Redesigning a minibinder for a bacterial VOC domain protein, change by change

The target is a bacterial VOC domain-containing protein, from a family that includes many metal-dependent enzymes. The binder is an 85-residue minibinder. Every structure and every binding outcome described here was computed by a model; none was measured in a laboratory.

Target sequence: MNKIRHIAISSQDPVKSAEFYKNTFGWREISRGGKDKANPSGVILSDGSINITILKFATDQLNKGLDYEGFHHLGVVVDDVAAWAKKLDAQGTPLIVGEADIPAGAQYEIKYQGPDDIVFDITDVPWPGSVGLDGVPAPDKVPSAAQEGRSRLAPKKEPVA
Starting binder sequence: MKLTYPISFEGNEVTVSSTLTYGDEALEAVVSSDTKDDVSEVRKEIEEELTKIGKELIKDEDDYEDFVDKMYGVLDNYEEVMKNV

The predicted pose of the binder on its target:
């Protein structure tokens, strides 16, 4: 069963937003982006099941302006990202962020325009904190490309012989 | 043992999400950064977080040396990804 594991929120002040959820619902902070941890580009939280990422987006992926605040997208873990991308493309689902937009070696996270202006992405590797705070995704549920410590899109770089 | 380390991008935010699985246990080492951050400084942060979980989970000396080899693979791949950003 494909499952929602990620929510992205667009915010002009990710720290303030993250503190609200931490103080209100006790969500755990996993990480902060950017060199200045007091003024991060984003804060990653988890509620124990869902990764909640609060970002000041640097690109206008929603075509709503860089000052947009609100829901950005949801993320679905699927069992075969290539097969699901092919299916979504074949049914005419508009592509927002595709394979060509993903840096070589990076995790394959593909974004589509769903109904009602909802953007969603698909990936075959769970987001941090999206399976449980005390647990790790079972190895059998981790997609093959991620099991060897690599993105599906890039080969392992061998140590110098 | 297994060490996975998806490197994901959300605009300018880069997240290296490592999971070390050893026996029936696993730990995460998650490092987020901006694409404009100094790659060598972020590499140090990734190494520090991976070292913490490796020392916590792995008691066998030979297995720990295997983990260290895998960790340097993660660091090298992170740098390789960042060369194209």
């Amino acid at each position: 069963m494909n499952k929602i594991r990620h929510i992205a929120i667009s915010s002009q002040d990710p720290v303030k937003s993250a503190e609200f959820y931490k103080n209100t619902f006790g969500w755990r902070e996993i990480s902060r982006g950017g060199k200045d941890k007091a003024n991060p580009s984003g804060v990653i939280l988890s509620d124990g099941s869902i990764n909640i990422t609060i970002l000041k987006f640097a690109t206008d992926q929603l075509n709503k302006g860089l000052d947009y605040e609100g829901f950005h997208h949801l993320g679905v873990v699927v069992d075969d990202v290539a097969a699901w991308a092919k299916k979504l493309d074949a049914q005419g689902t508009p592509l927002i962020v595709g394979e060509a937009d993903i840096p070589a070696g990076a995790q394959y996270e593909i974004k589509y325009q769903g109904p009602d202006d909802i953007v969603f992405d698909i990936t075959d590797v769970p987001w941090p904190g999206s399976v449980g705070l005390d647990g790790v995704p079972a190895p059998d549920k981790v997609p093959s490309a991620a099991q060897e410590g690599r993105s599906r899109l890039a080969p392992k770089k061998e140590p110098v012989a | 043992m297994k060490l996975t380390y998806p490197i994901s991008f959300e605009g300018n935010e880069v997240t290296v999400s490592s999971t070390l699985t050893y026996g029936d246990e696993a730990l995460e080492a998650v490092v987020s950064s901006d694409t404009k951050d100094d790659v060598s400084e972020v590499r140090k942060e990734i190494e520090e977080e991976l070292t913490k979980i490796g020392k916590e989970l792995i008691k066998d000396e030979d297995d720990y040396e295997d983990f260290v080899d895998k960790m340097y693979g993660v660091l090298d791949n992170y740098e390789e990804v960042m060369k194209n950003v």

The starting design laid its strands against the target and added contacts from its helices. Binder I7 paired backbone to backbone with target Q107, and binder F9 sat on P103 and A106. Binder E10 formed a salt bridge with target K111, though the target's acidic E109 and D121 were also close. Binder E13 rested on L55, V30 on I30 and P128, and S32 hydrogen-bonded to S31. Toward one edge, binder D37 met G34 and K35, while E45 formed a salt bridge with K37. Each variant below was built on the running best and compared with it.

Here E13F, T21V and S33G were examined together. Predicted binding was greatly enhanced, and all three were carried forward. E13 had touched only target L55; F13 also covered G33, S41, G42 and I44. V21 gained contact with P139, while G33 stayed as marginal as the serine before it. A likely reason is that a nonpolar ring suits the patch around I44 and L55 better than a charged side chain, though the changes were not separated.

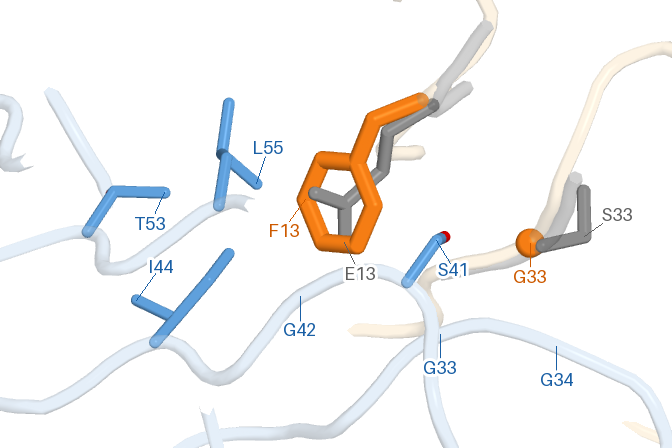
Close-up of E13F and S33G near target residues G33, S41, G42, I44 and L55, with the old side chains gray, the new ones orange and the target's residues blue. The close-ups each come from a single predicted structure, whose polar contacts are dashed; only those that persist from model to model count as bonds in the text.

When E10L and S17D were introduced into the running best, predicted binding declined. E10 had touched L55 and F57, hydrogen-bonded to H73 and bridged to K111. L10 kept contact with all but K111, and its side chain could offer neither charge nor hydrogen bond. D17 stayed on P128, as S17 had. Losing the charge pairing probably contributed.

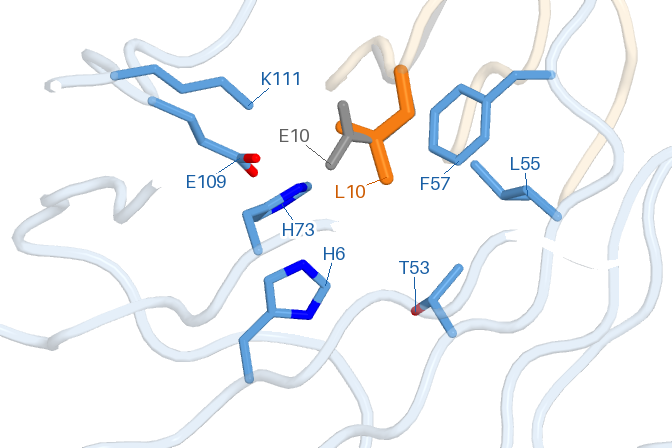
Close-up of E10L beside target residues L55, F57, H73 and K111.

The predicted binding call for F13I with E28R was a loss. I13 still touched target G33, G42 and L55 but gave up S41 and I44. R28 lost a hydrogen bond to the backbone of G129 and rested on L133 instead. The binder also shifted, and V21 left P139. Isoleucine's smaller, non-aromatic side chain may simply cover less of the patch.

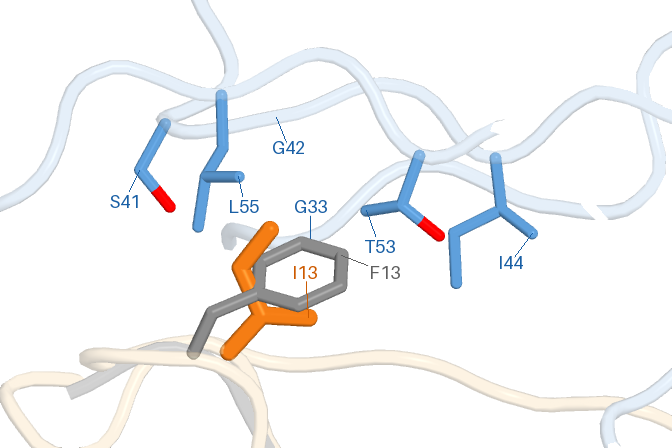
Close-up of F13I beside target residues G33, S41, G42, I44 and L55.

Here F9Y and E41R were examined, and predicted binding was diminished. Y9 kept F9's contacts with target P103 and A106. E41 had been only marginally near K35, whereas R41 rested against it, placing two positive charges together, which may have hurt. The binder shifted as well, with V21 losing P139, so neither change can be blamed alone.

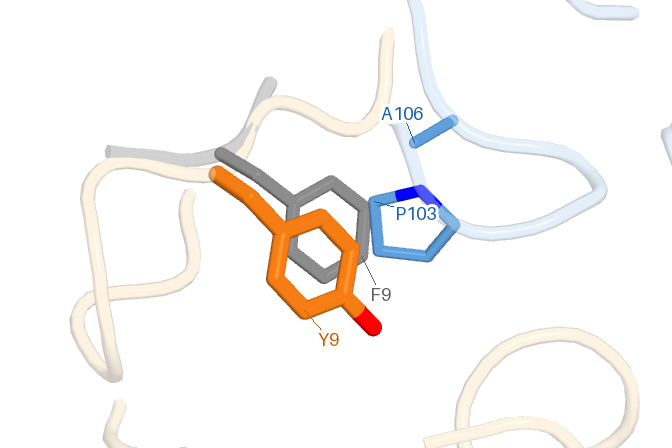
Close-up of F9Y beside target residues P103 and A106.

When K2L and E10L were introduced into the running best, predicted binding declined. K2 had made only marginal contact with P139, V142 and Q147, and L2 kept just the V142 part. At position 10, leucine again stayed near L55, F57 and H73 without the salt bridge to K111. The loss of that charge pairing is a plausible factor in both variants carrying E10L, though each had a second change.

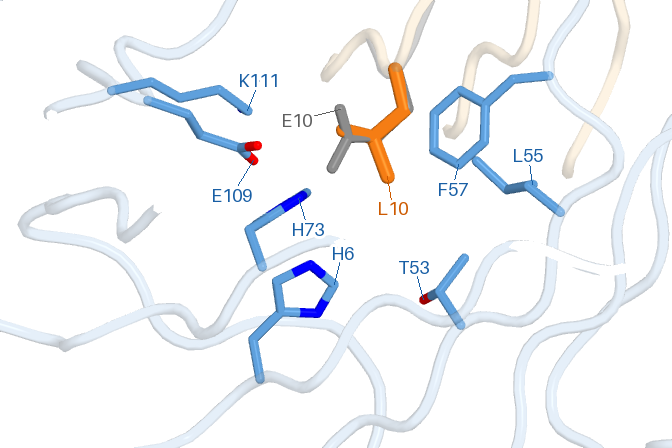
Close-up of E10L, from the variant that also carried K2L, beside target residues L55, F57, H73 and K111.

The predicted binding call for V21Y with S32Y was a large loss. Y21 remained on target P139. S32 had hydrogen-bonded to S31; Y32 instead spread over G33, G42, I44 and L55, with its backbone paired to G34. Meanwhile F13 lost G42 and T15 lost I44. The bulky ring at 32 seems to have competed for space that F13 and T15 were already using.

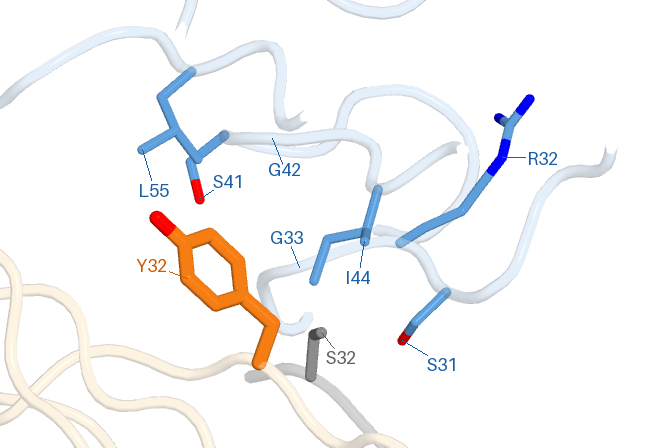
Close-up of S32Y beside target residues S31, G33, G42, I44 and L55.

Here I7Q, N12L and S32E were examined, and predicted binding was greatly diminished. Before the changes, I7 paired through its backbone with target Q107, N12 rested on A58, and S32 hydrogen-bonded to S31. The model could not settle on a reliable placement for the variant, so there are no new contacts to interpret and no way to divide the loss among the three.

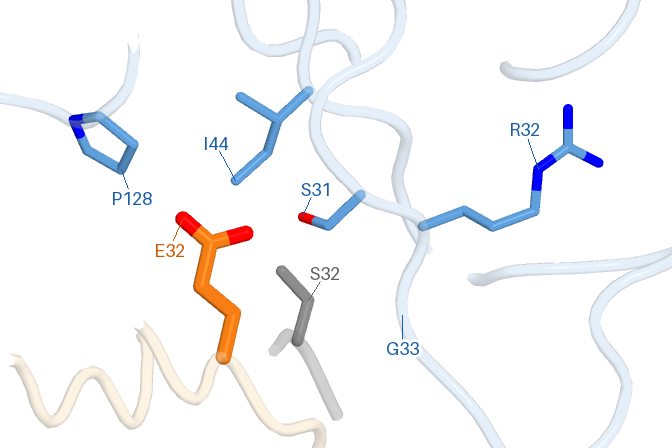
Close-up of S32E, with the variant laid onto the earlier design's pose, near target residues S31, R32 and G33.

When E10V and N12F were introduced into the running best, predicted binding declined sharply. Again the model gave no trustworthy placement. E10 had supplied the salt bridge to K111 and the hydrogen bond to H73, and N12 had rested on A58. Valine cannot replace the glutamate's charge, which may explain part of the drop; the share due to N12F is unknown.

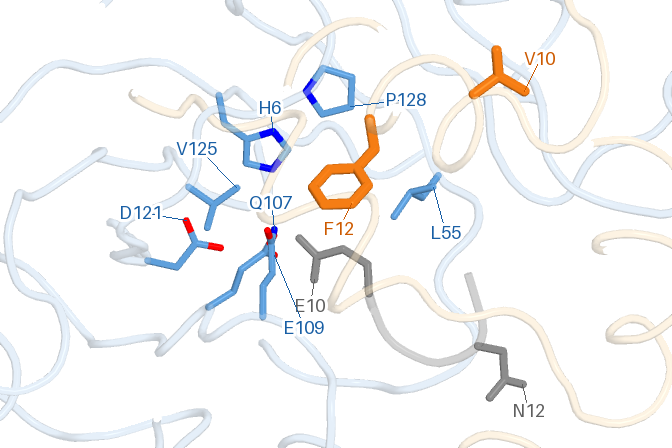
Close-up of E10V and N12F, with the variant laid onto the earlier design's pose, near target residues L55, E109 and D121.

The predicted binding call for E10D, T15A and G33Q was a loss. D10 kept every favorable contact of E10: L55, F57, H73 and K111. A15 was left only marginally near I44, where T15 had rested firmly, and Q33 stayed at the fringe of target G33, G34 and S41. The binder shifted, V21 lost P139, and D34 lost its hydrogen bond to S41. Alanine's smaller side chain may account for the weaker contact at I44.

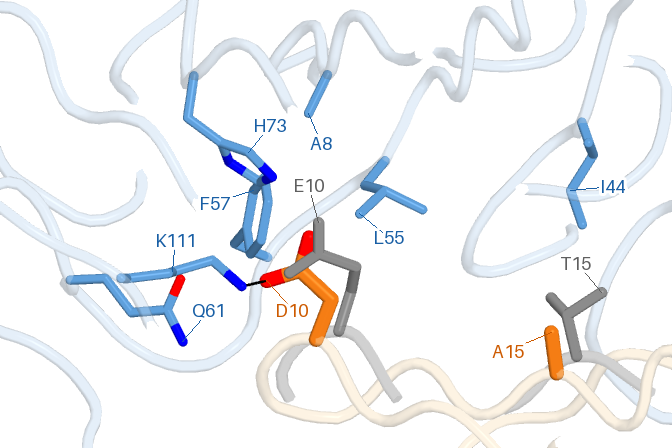
Close-up of E10D and T15A beside target residues I44, L55, F57, H73 and K111.

Here E10I and E28F were examined, and predicted binding was diminished. I10 touched T53, L55 and F57 but lost both H73 and K111. E28 had hydrogen-bonded to the backbone of G129, while F28 found no steady partner. The binder shifted, and V21 lost P139. Both changes removed a negative charge, and the loss opposite K111 is the likelier cost.

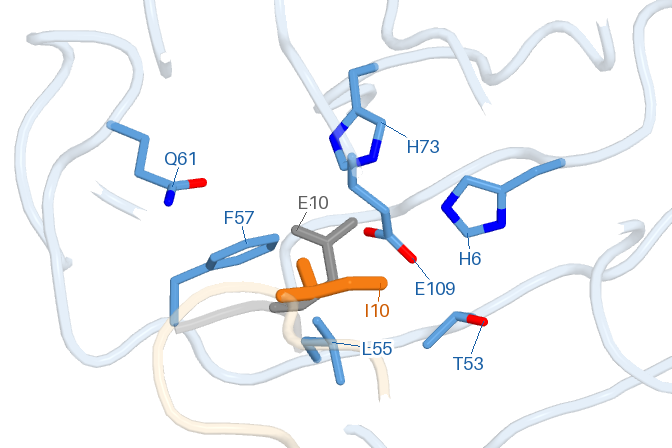
Close-up of E10I beside target residues T53, L55, F57 and H73.

When Y5M, P6N and F9K were introduced into the running best, predicted binding declined sharply. Position 5 had no steady target contact before or after. N6 kept V125 but lost Q107. F9 had covered P103 and A106; K9 left both and hovered near D101 and Q107. Replacing a nonpolar ring with a charged chain is a reasonable suspect, though the three changes came together.

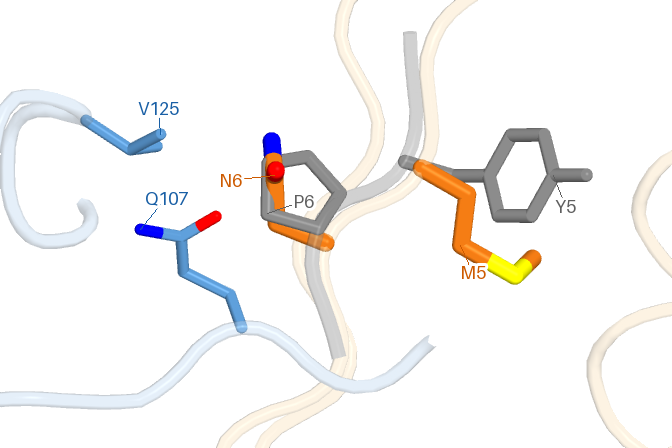
Close-up of Y5M and P6N, with the old binder laid onto the new pose, near target residues Q107 and V125.

The predicted binding call for Y5M with G33Y was a loss. M5, like Y5, had no steady contact, and Y33 was as marginal near target G33 and G34 as the glycine had been. The binder shifted, but the contacts do not explain the result.

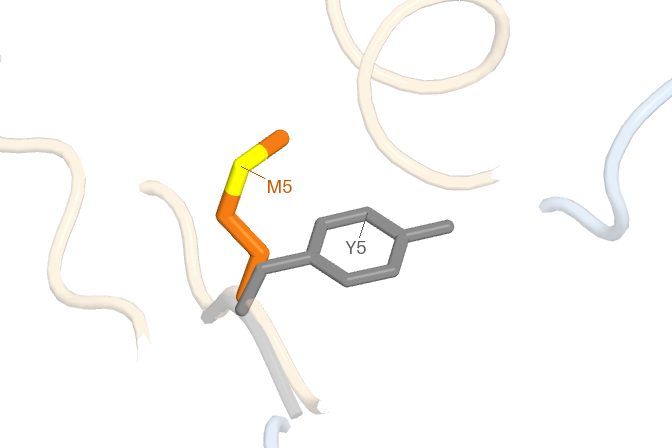
Close-up of Y5M, with the old binder laid onto the new pose and no target residue close enough to be drawn.

Here T19Y and A26M were examined. Predicted binding was enhanced, and both were carried forward. Neither T19 nor A26 had touched the target steadily. Y19 reached P126, V131 and P139, and M26 also settled on P139. E28 now formed a salt bridge with target R28, and T4 hydrogen-bonded to the backbone of P139, although V21 lost that proline. Larger side chains with nonpolar surface probably suit this proline-rich area, but the pair was not split.

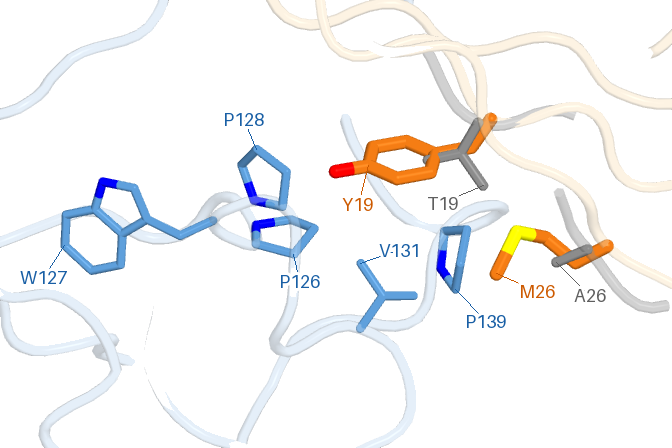
Close-up of T19Y and A26M beside target residues P126, V131 and P139.

When Y5I and F13T were introduced into the running best, predicted binding declined sharply. Y5 had been marginal near A146 and Q147, and I5 touched nothing steadily. F13 had covered G33, G42, I44, T53 and L55; T13 kept only L55 and added a hydrogen bond to S41. The salt bridges from E10 to K111 and from E28 to R28 also vanished. One polar bond probably could not repay the lost nonpolar coverage.

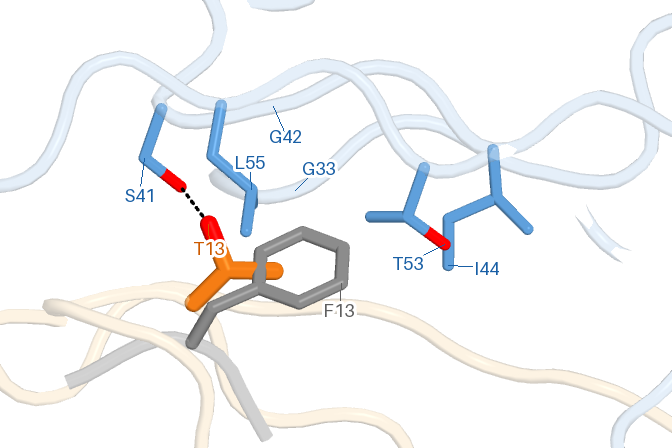
Close-up of F13T beside target residues G33, S41, G42, I44, T53 and L55.

The predicted binding call for E28K, D37W and E45F was a large loss. K28 lost the salt bridge to target R28, and F45 lost the one to K37. W37 still touched G34 and K35 but no longer hydrogen-bonded to the backbone of K35. All three changes removed a negative charge facing a basic stretch of the target, which likely weakened the attraction.

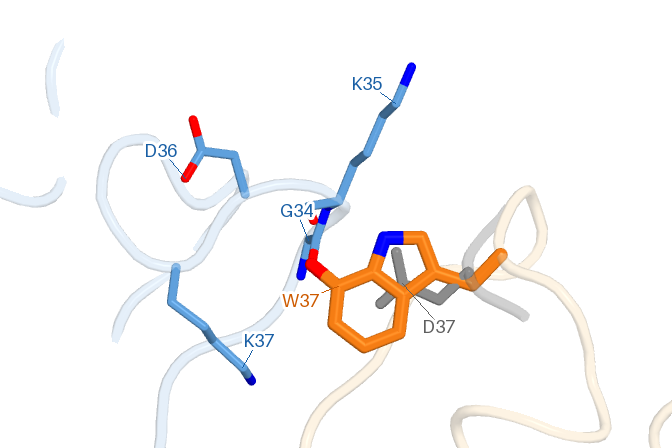
Close-up of D37W beside target residues G34, K35 and K37.

Here G33A and V85L were examined. Predicted binding was essentially unaffected, and neither was adopted. A33 stayed marginal near target G33 and G34, and L85 rested on P103 just as V85 had. F13 lost its contact with target G33. These are small nonpolar swaps, which may be why little changed.

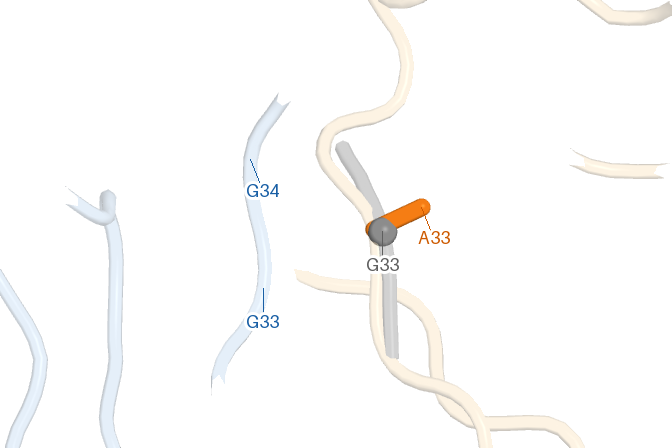
Close-up of G33A beside target residues G33 and G34.

The best design overall therefore carried E13F, T21V, S33G, T19Y and A26M, and its predicted binding was far better than the start's.

Final binder sequence: MKLTYPISFEGNFVTVSSYLVYGDEMLEAVVSGDTKDDVSEVRKEIEEELTKIGKELIKDEDDYEDFVDKMYGVLDNYEEVMKNV

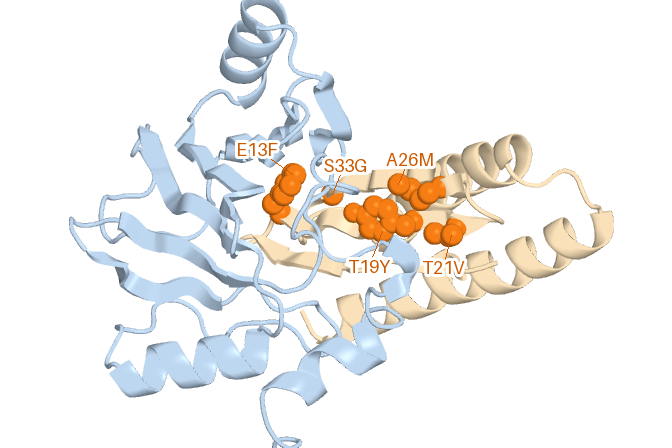
The whole final complex, with the target pale blue, the binder pale orange and the side chains that differ from the start shown as orange spheres.

What does this target want from a binder? The predictions favor a large aromatic side chain at position 13, over G33, G42, I44, T53 and L55; isoleucine and threonine there both came with losses. They favor glutamate at 10, facing K111 and H73. Leucine, isoleucine and valine each accompanied a decline, and so did aspartate, even with its contacts intact, though other changes were always present. Tyrosine at 19 and methionine at 26 look useful together against P126, V131 and P139. Acids at 28, 37 and 45 suit the basic R28, K35 and K37, with the evidence for 37 and 45 resting on one combined variant.

Position 9 appears to need a nonpolar ring against P103 and A106, while 32 is best left as a small serine beside S31. Position 33 tolerates glycine or alanine; the variants with glutamine or tyrosine there fared worse, for reasons not isolated. The things to avoid are uncharged side chains at 10, positive charge near the basic stretch, and bulk at 32 that crowds the phenylalanine at 13.